The target was the two-component system cell cycle response regulator CtrA, from Alphaproteobacteria.

Target sequence: MDVDGKPVHLTGKEYQMLELLSLRKGTTLTKEMFLNHLYGGMDEPELKIIDVFICKLRKKLSEVTGGENYIETVWGRGYVLRDPAPAEQTDGPRLALRA

Starting nanobody, numbered sequentially along the chain: EVQLVESGGGLVQPGGSLRLSCAASGVTGDIVNMGWFRQAPGKGREFVATHLKLLLIRRTNYADSVKGRFTISRDNAGNSVYLQMNSLRAEDTAVYYCLFVLRSPEDRYTFYKYWGQGTQVTVSS

All structures and binding effects here are model predictions, not experimental findings.

Benchmarked against the starting design, the first trial's R103L/Y109S variant ranked lower for predicted binding. In CDR3, Arg103 had hydrogen-bonded to and packed against the target's Tyr15, whereas leucine made no lasting contact. Ser109 kept the backbone hydrogen bond to the target's Leu10 but lost the tyrosine's packing on Gly12 and Tyr15. Uncovering Tyr15 may have been the cost, though neither replacement could be blamed individually.

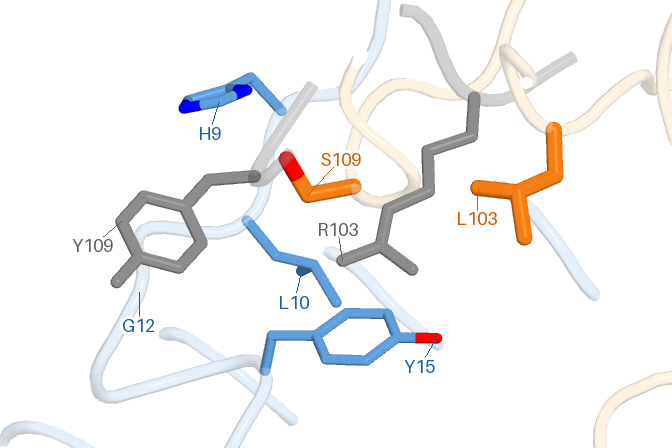
R103L/Y109S beside the target's Leu10, Gly12 and Tyr15, with old side chains gray, new ones orange and target residues blue. Throughout, dashed lines are the polar contacts of just the one model drawn; the text goes by what most predictions agree on, which may be fewer bonds.

The binder bearing K113A was predicted to engage the target less tightly than the running best. Lys113, in CDR3, had formed a backbone hydrogen bond with the target's Lys6 and rested against its Glu63. With alanine, no reliable pose emerged. Since alanine can make the same backbone bond, the longer side chain probably mattered.

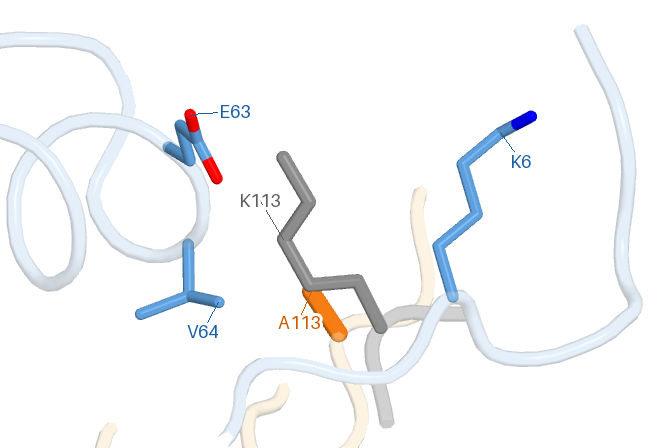
K113A with the target's Lys6, Glu63 and Val64.

Against the target, L52R/F111A performed far worse than the running best in the predictions, and its placement was uncertain. Leu52 in CDR2 had packed on the target's Thr65 and Tyr70, while Phe111 in CDR3 had lain against Leu10 and Val64, its backbone paired with Val8. Adding a charge at one hydrophobic contact or removing the ring from the other could each have been damaging.

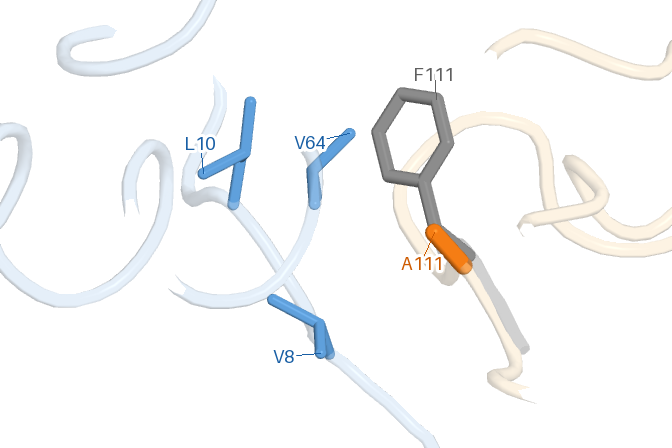
F111A, laid onto the earlier pose, with the target's Val8, Leu10 and Val64.

For L52K/Y109V, the computed consequence was that binding worsened sharply. No dependable pose was found. Lysine again put a charge where leucine had met the target's Thr65 and Tyr70, and valine lacked the ring that had covered Gly12 and Tyr15.

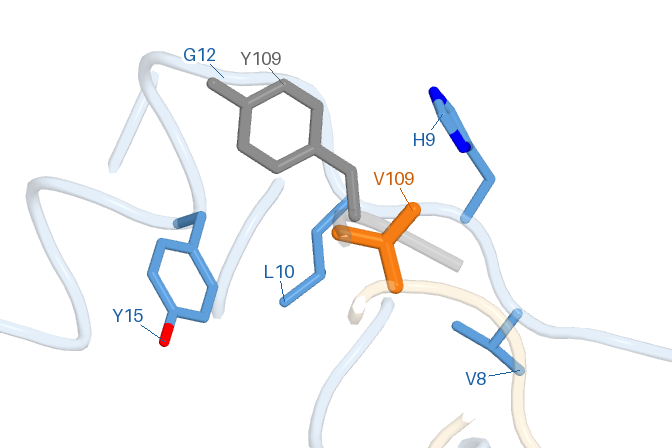
Y109V with the target's Leu10, Gly12 and Tyr15.

What R59H/K113I produced was much tighter predicted binding, and it became the running best. In CDR2, His59 exchanged arginine's salt bridge with the target's Asp83 for a hydrogen bond, kept the packing on Tyr70 and Asp83, and added Pro84. Ile113 preserved the contacts with the target's Lys6 and Glu63 and also reached Val8. Its branched, nonpolar side chain plausibly suited that valine, although the gain belonged to the pair.

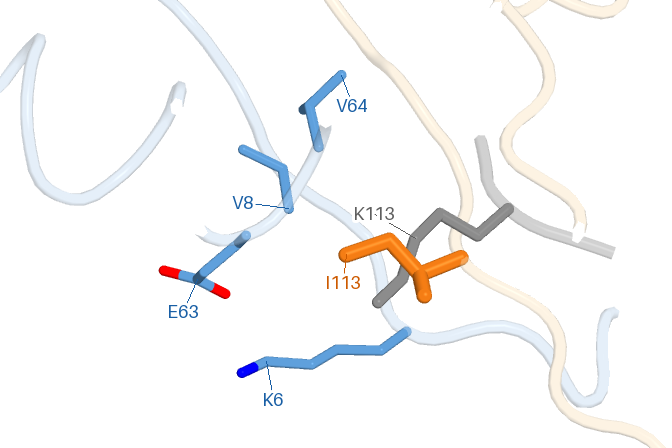
K113I with the target's Lys6, Val8, Glu63 and Val64.

In the L52V/V101Y mutant, modelled binding was greatly diminished. The binder could not be placed with confidence. Valine shortened the side chain that had reached the target's Thr65 and Tyr70, while tyrosine may have crowded the spot where Val101 of CDR3 had met the target's Val64.

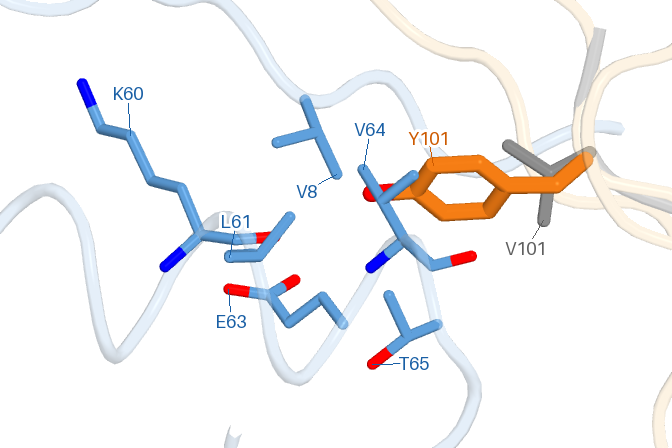
V101Y, laid onto the earlier pose, with the target's Glu63, Val64 and Thr65.

Benchmarked against the running best, N33L/V101T ranked higher for predicted binding and was carried forward. In CDR1, Leu33 gave up asparagine's hydrogen bonds to the backbone of the target's Val64 and Thr65 but still packed on Thr65. Thr101, close to valine in shape, stayed against Val64 and gained a hydrogen bond to its backbone. The threonine may thus have taken over part of the asparagine's polar role.

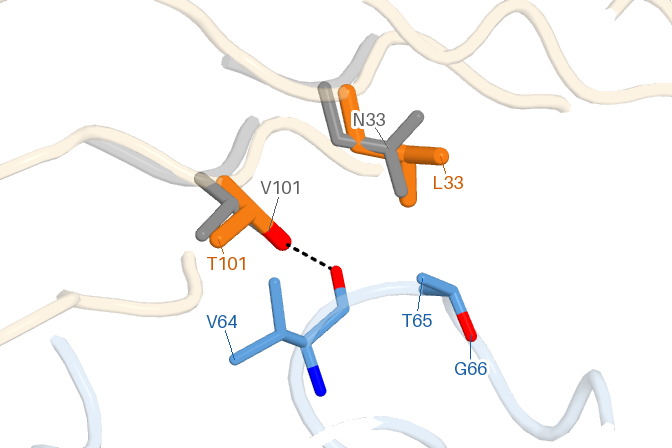
N33L/V101T with the target's Val64, Thr65 and Gly66.

The binder bearing T110D/Y114M was expected to engage the target less tightly than the running best. Within CDR3, Asp110 retained threonine's hydrogen bond to the target's His9, its packing shifting to Pro7. Met114 lost the tyrosine's contact with the target's Asp4 and Gly5 and only brushed Met1 and Asp2. The backbone bond between the binder's Ile113 and the target's Lys6 also disappeared, suggesting that this end of the loop had loosened.

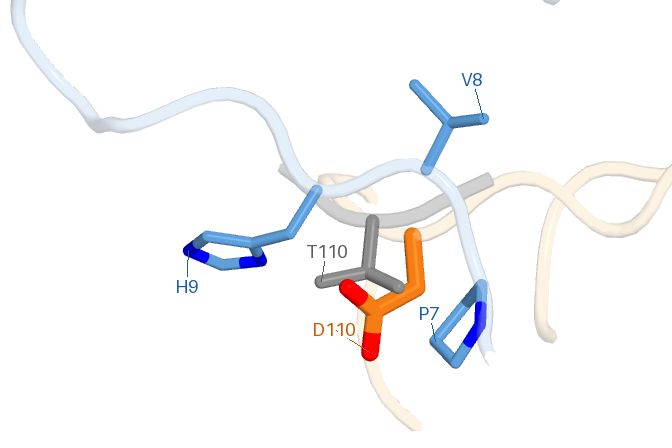
T110D with the target's Pro7, Val8 and His9.

Against the target, R108K was predicted to perform about on par with the running best, and it was not kept. Arg108 in CDR3 had grazed the target's Tyr15, and lysine packed against it more fully. Exchanging one long, positive side chain for another apparently mattered little here.

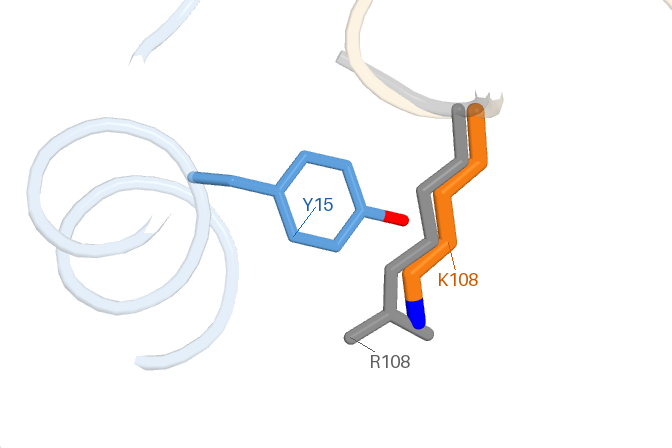
R108K with the target's Tyr15.

With Y109F/F111Y, predicted binding worsened. Both rings kept their backbone bonds and packing partners, and Phe109 added contact with the target's Leu10, although the binder's Arg103 stopped packing on Tyr15. These contacts did not clearly explain the decline. The new hydroxyl at 111 may have been unwelcome beside the target's nonpolar Leu10 and Val64, or the one removed at 109 may have been useful.

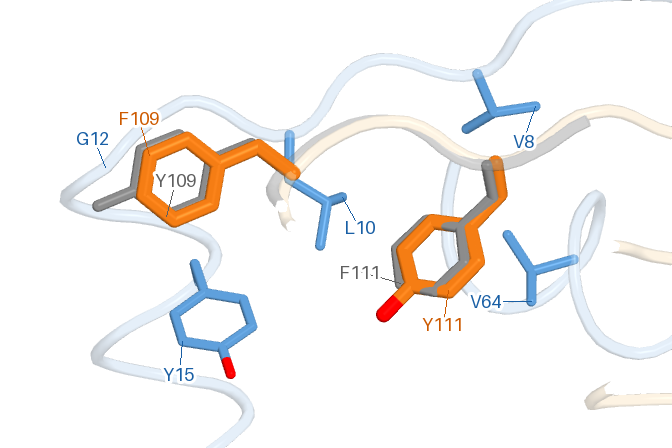
Y109F/F111Y with the target's Val8, Leu10, Gly12, Tyr15 and Val64.

What L52D produced was far weaker computed binding. Aspartate hydrogen-bonded to the target's Tyr70 and still packed on it, but lost Thr65, and the binder's framework Asn61 lost its bond to Glu68. A negative charge near that target glutamate was probably costly. This single replacement, together with the paired arginine, lysine and valine trials, suggested that the site needed leucine's nonpolar bulk.

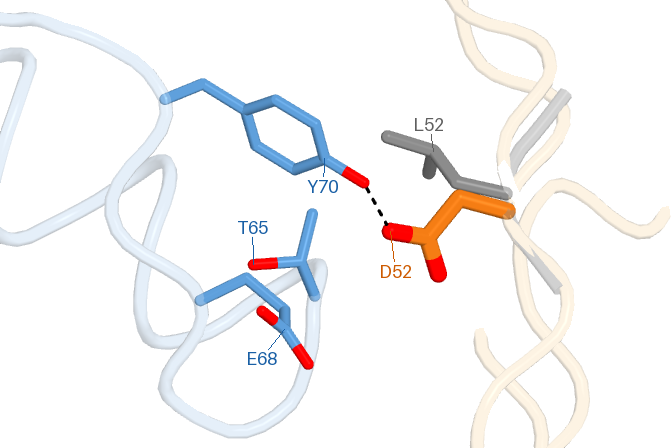
L52D with the target's Thr65, Glu68 and Tyr70.

The L54V/Y109T mutant showed severely diminished binding in the model and gave no trustworthy pose. Leu54 in CDR2 had only skimmed the target's Leu18, Ser22, Leu61 and Val64, whereas Tyr109 had sat on Gly12 and Tyr15. Losing that ring was a plausible cause, as with serine and valine, but each of those trials also carried a second replacement.

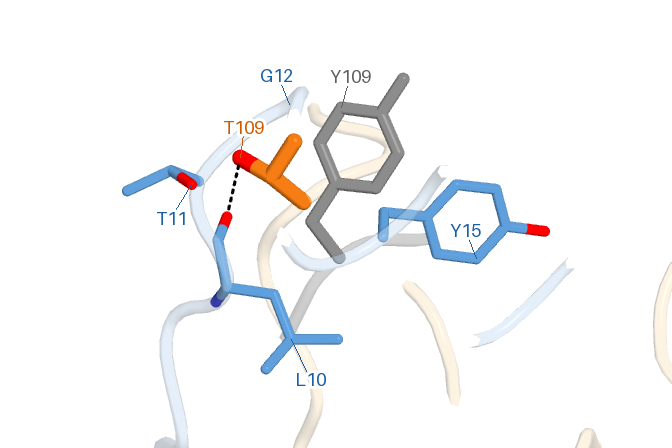
Y109T with the target's Leu10, Gly12 and Tyr15.

Benchmarked against the running best, T101I/R103W ranked far lower for predicted binding. Ile101 and Trp103 still packed on the target's Val64 and Tyr15, respectively, but both hydrogen bonds to those residues were lost, as was the one from the binder's His59 to Asp83. Extra hydrophobic bulk appeared to be a poor substitute for these polar contacts.

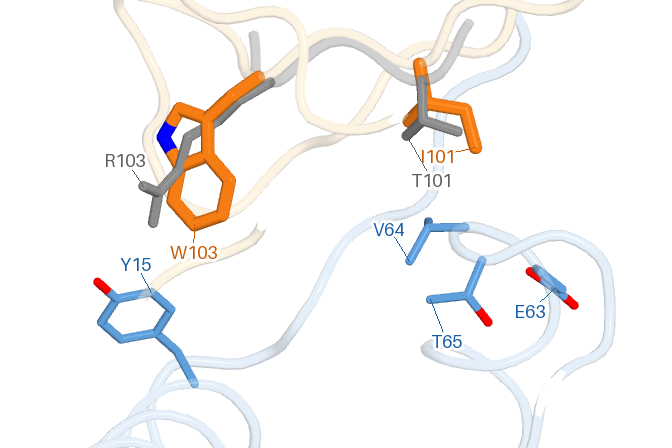
T101I/R103W with the target's Tyr15, Val64 and Thr65.

The binder bearing R103Q was predicted to engage the target more tightly than the running best, and took its place. Glutamine kept the hydrogen bond to the target's Tyr15 without arginine's packing or charge. No new contact accounted for the gain. Since neither leucine nor tryptophan had made that bond, a neutral polar side chain seemed the best fit.

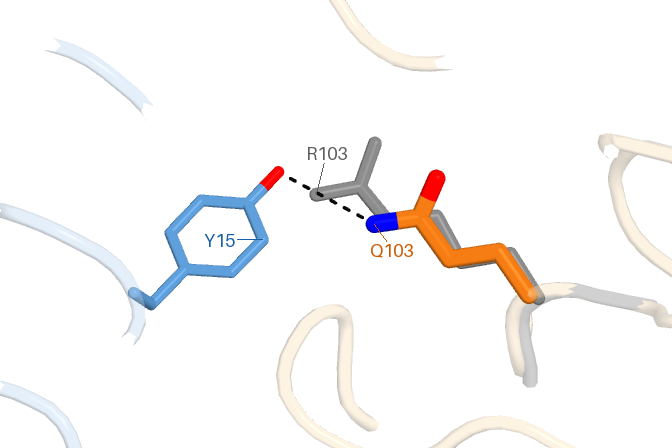
R103Q with the target's Tyr15.

Against the target, V32E/I57H performed far worse than the running best in the modelling. Glu32 in CDR1 lost valine's faint contact with the target's Val64. In CDR2, Ile57 had packed on the target's Ser22, Tyr70 and Leu81, but histidine left them to hydrogen-bond with Lys25. The binder's Leu55 also lost its packing on Ser22, and Leu56 its backbone bond to it. The new contacts apparently could not make up for disturbing this patch.

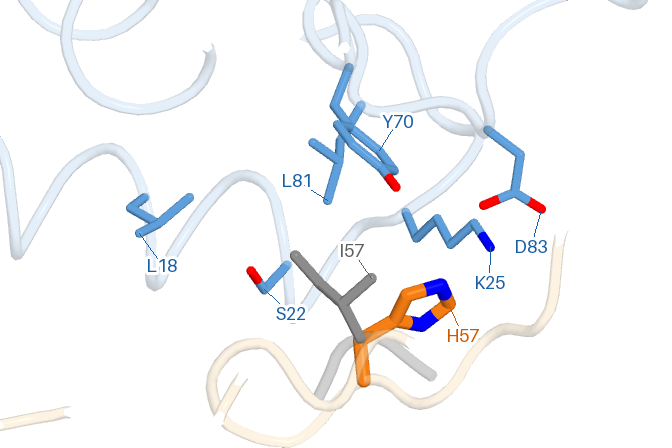
I57H with the target's Ser22, Lys25, Tyr70 and Leu81.

The predicted consequence of R58Q/I113K was that binding worsened. Position 58 in CDR2 was marginal either way: arginine had brushed the target's Lys25 and Asp83, and glutamine only Lys25. Restoring Lys113 removed the backbone bond to the target's Lys6 and left just glancing contact with Val8 and Glu63. This supported, without isolating, a contribution from isoleucine to the earlier gain.

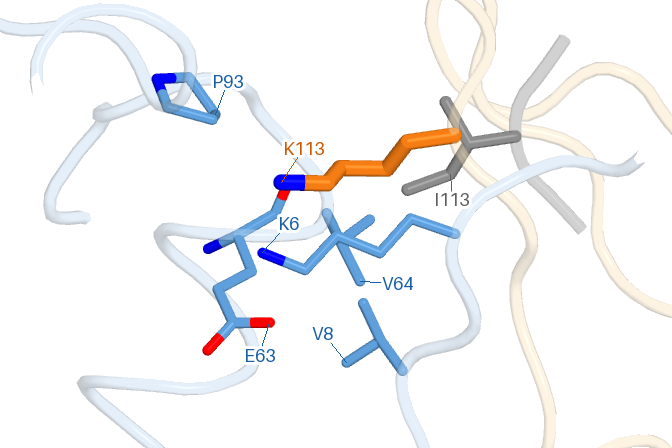
I113K with the target's Lys6, Val8, Glu63 and Val64.

What L55T/T101P produced was much weaker predicted binding, with no well-defined pose. Leu55 in CDR2 had spanned Tyr15, Leu18, Glu19 and Ser22 on a target helix, a surface threonine was probably too short to cover. Proline removed the hydroxyl suited to bonding with the target's Val64 backbone and may also have distorted CDR3.

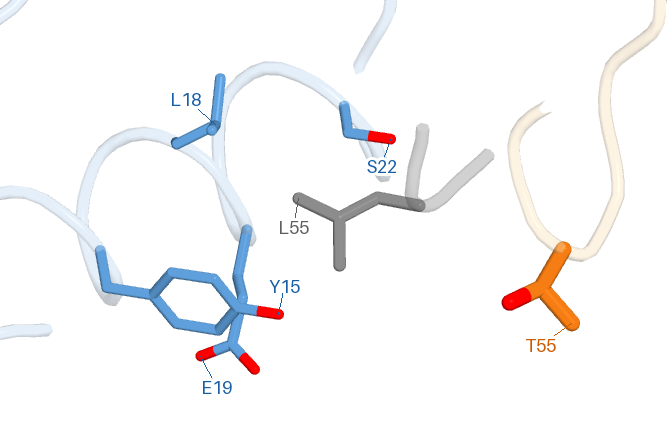
L55T, laid onto the earlier pose, with the target's Tyr15, Leu18, Glu19 and Ser22.

The best design overall carried N33L/R59H/V101T/R103Q/K113I. It had a confidently modelled interface and ranked far above the start for predicted binding.

Final sequence: EVQLVESGGGLVQPGGSLRLSCAASGVTGDIVLMGWFRQAPGKGREFVATHLKLLLIRHTNYADSVKGRFTISRDNAGNSVYLQMNSLRAEDTAVYYCLFTLQSPEDRYTFYIYWGQGTQVTVSS

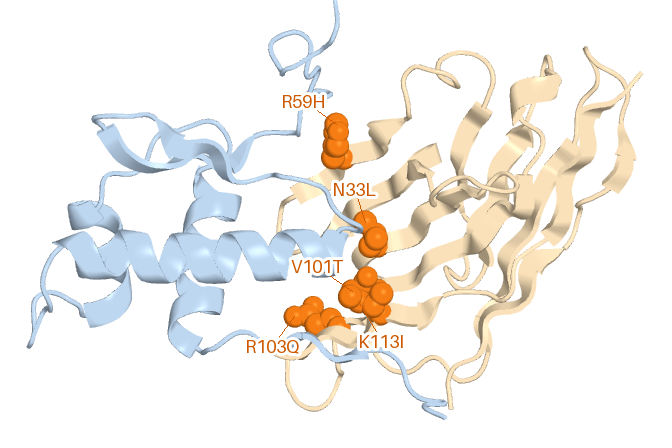
The final complex, with the target pale blue, the binder pale orange and side chains that differ from the start as orange spheres.

The predictions favored a CDR3 whose backbone paired with the target's Lys6, Val8 and Leu10 through binder positions 113, 111 and 109. Along that strand they preferred isoleucine at 113, phenylalanine at 111 and tyrosine at 109 and 114. Modest, neutral hydrogen-bonding side chains suited the other key sites: Thr101 at the target's Val64 backbone, Gln103 at Tyr15 and His59 at Asp83. Hydrophobic cover came from the binder's Leu33 and Leu52 on Thr65, Leu55 on the Tyr15 helix, and Leu52 and Ile57 on Tyr70.

The clearest things to avoid were aspartate at 52 and alanine at 113, each tested alone. Paired trials also argued against positive charge or a shorter side chain at 52, small residues at 109 and 111, polar ones at 55 and 57, larger residues or proline at 101, and hydrophobic ones at 103.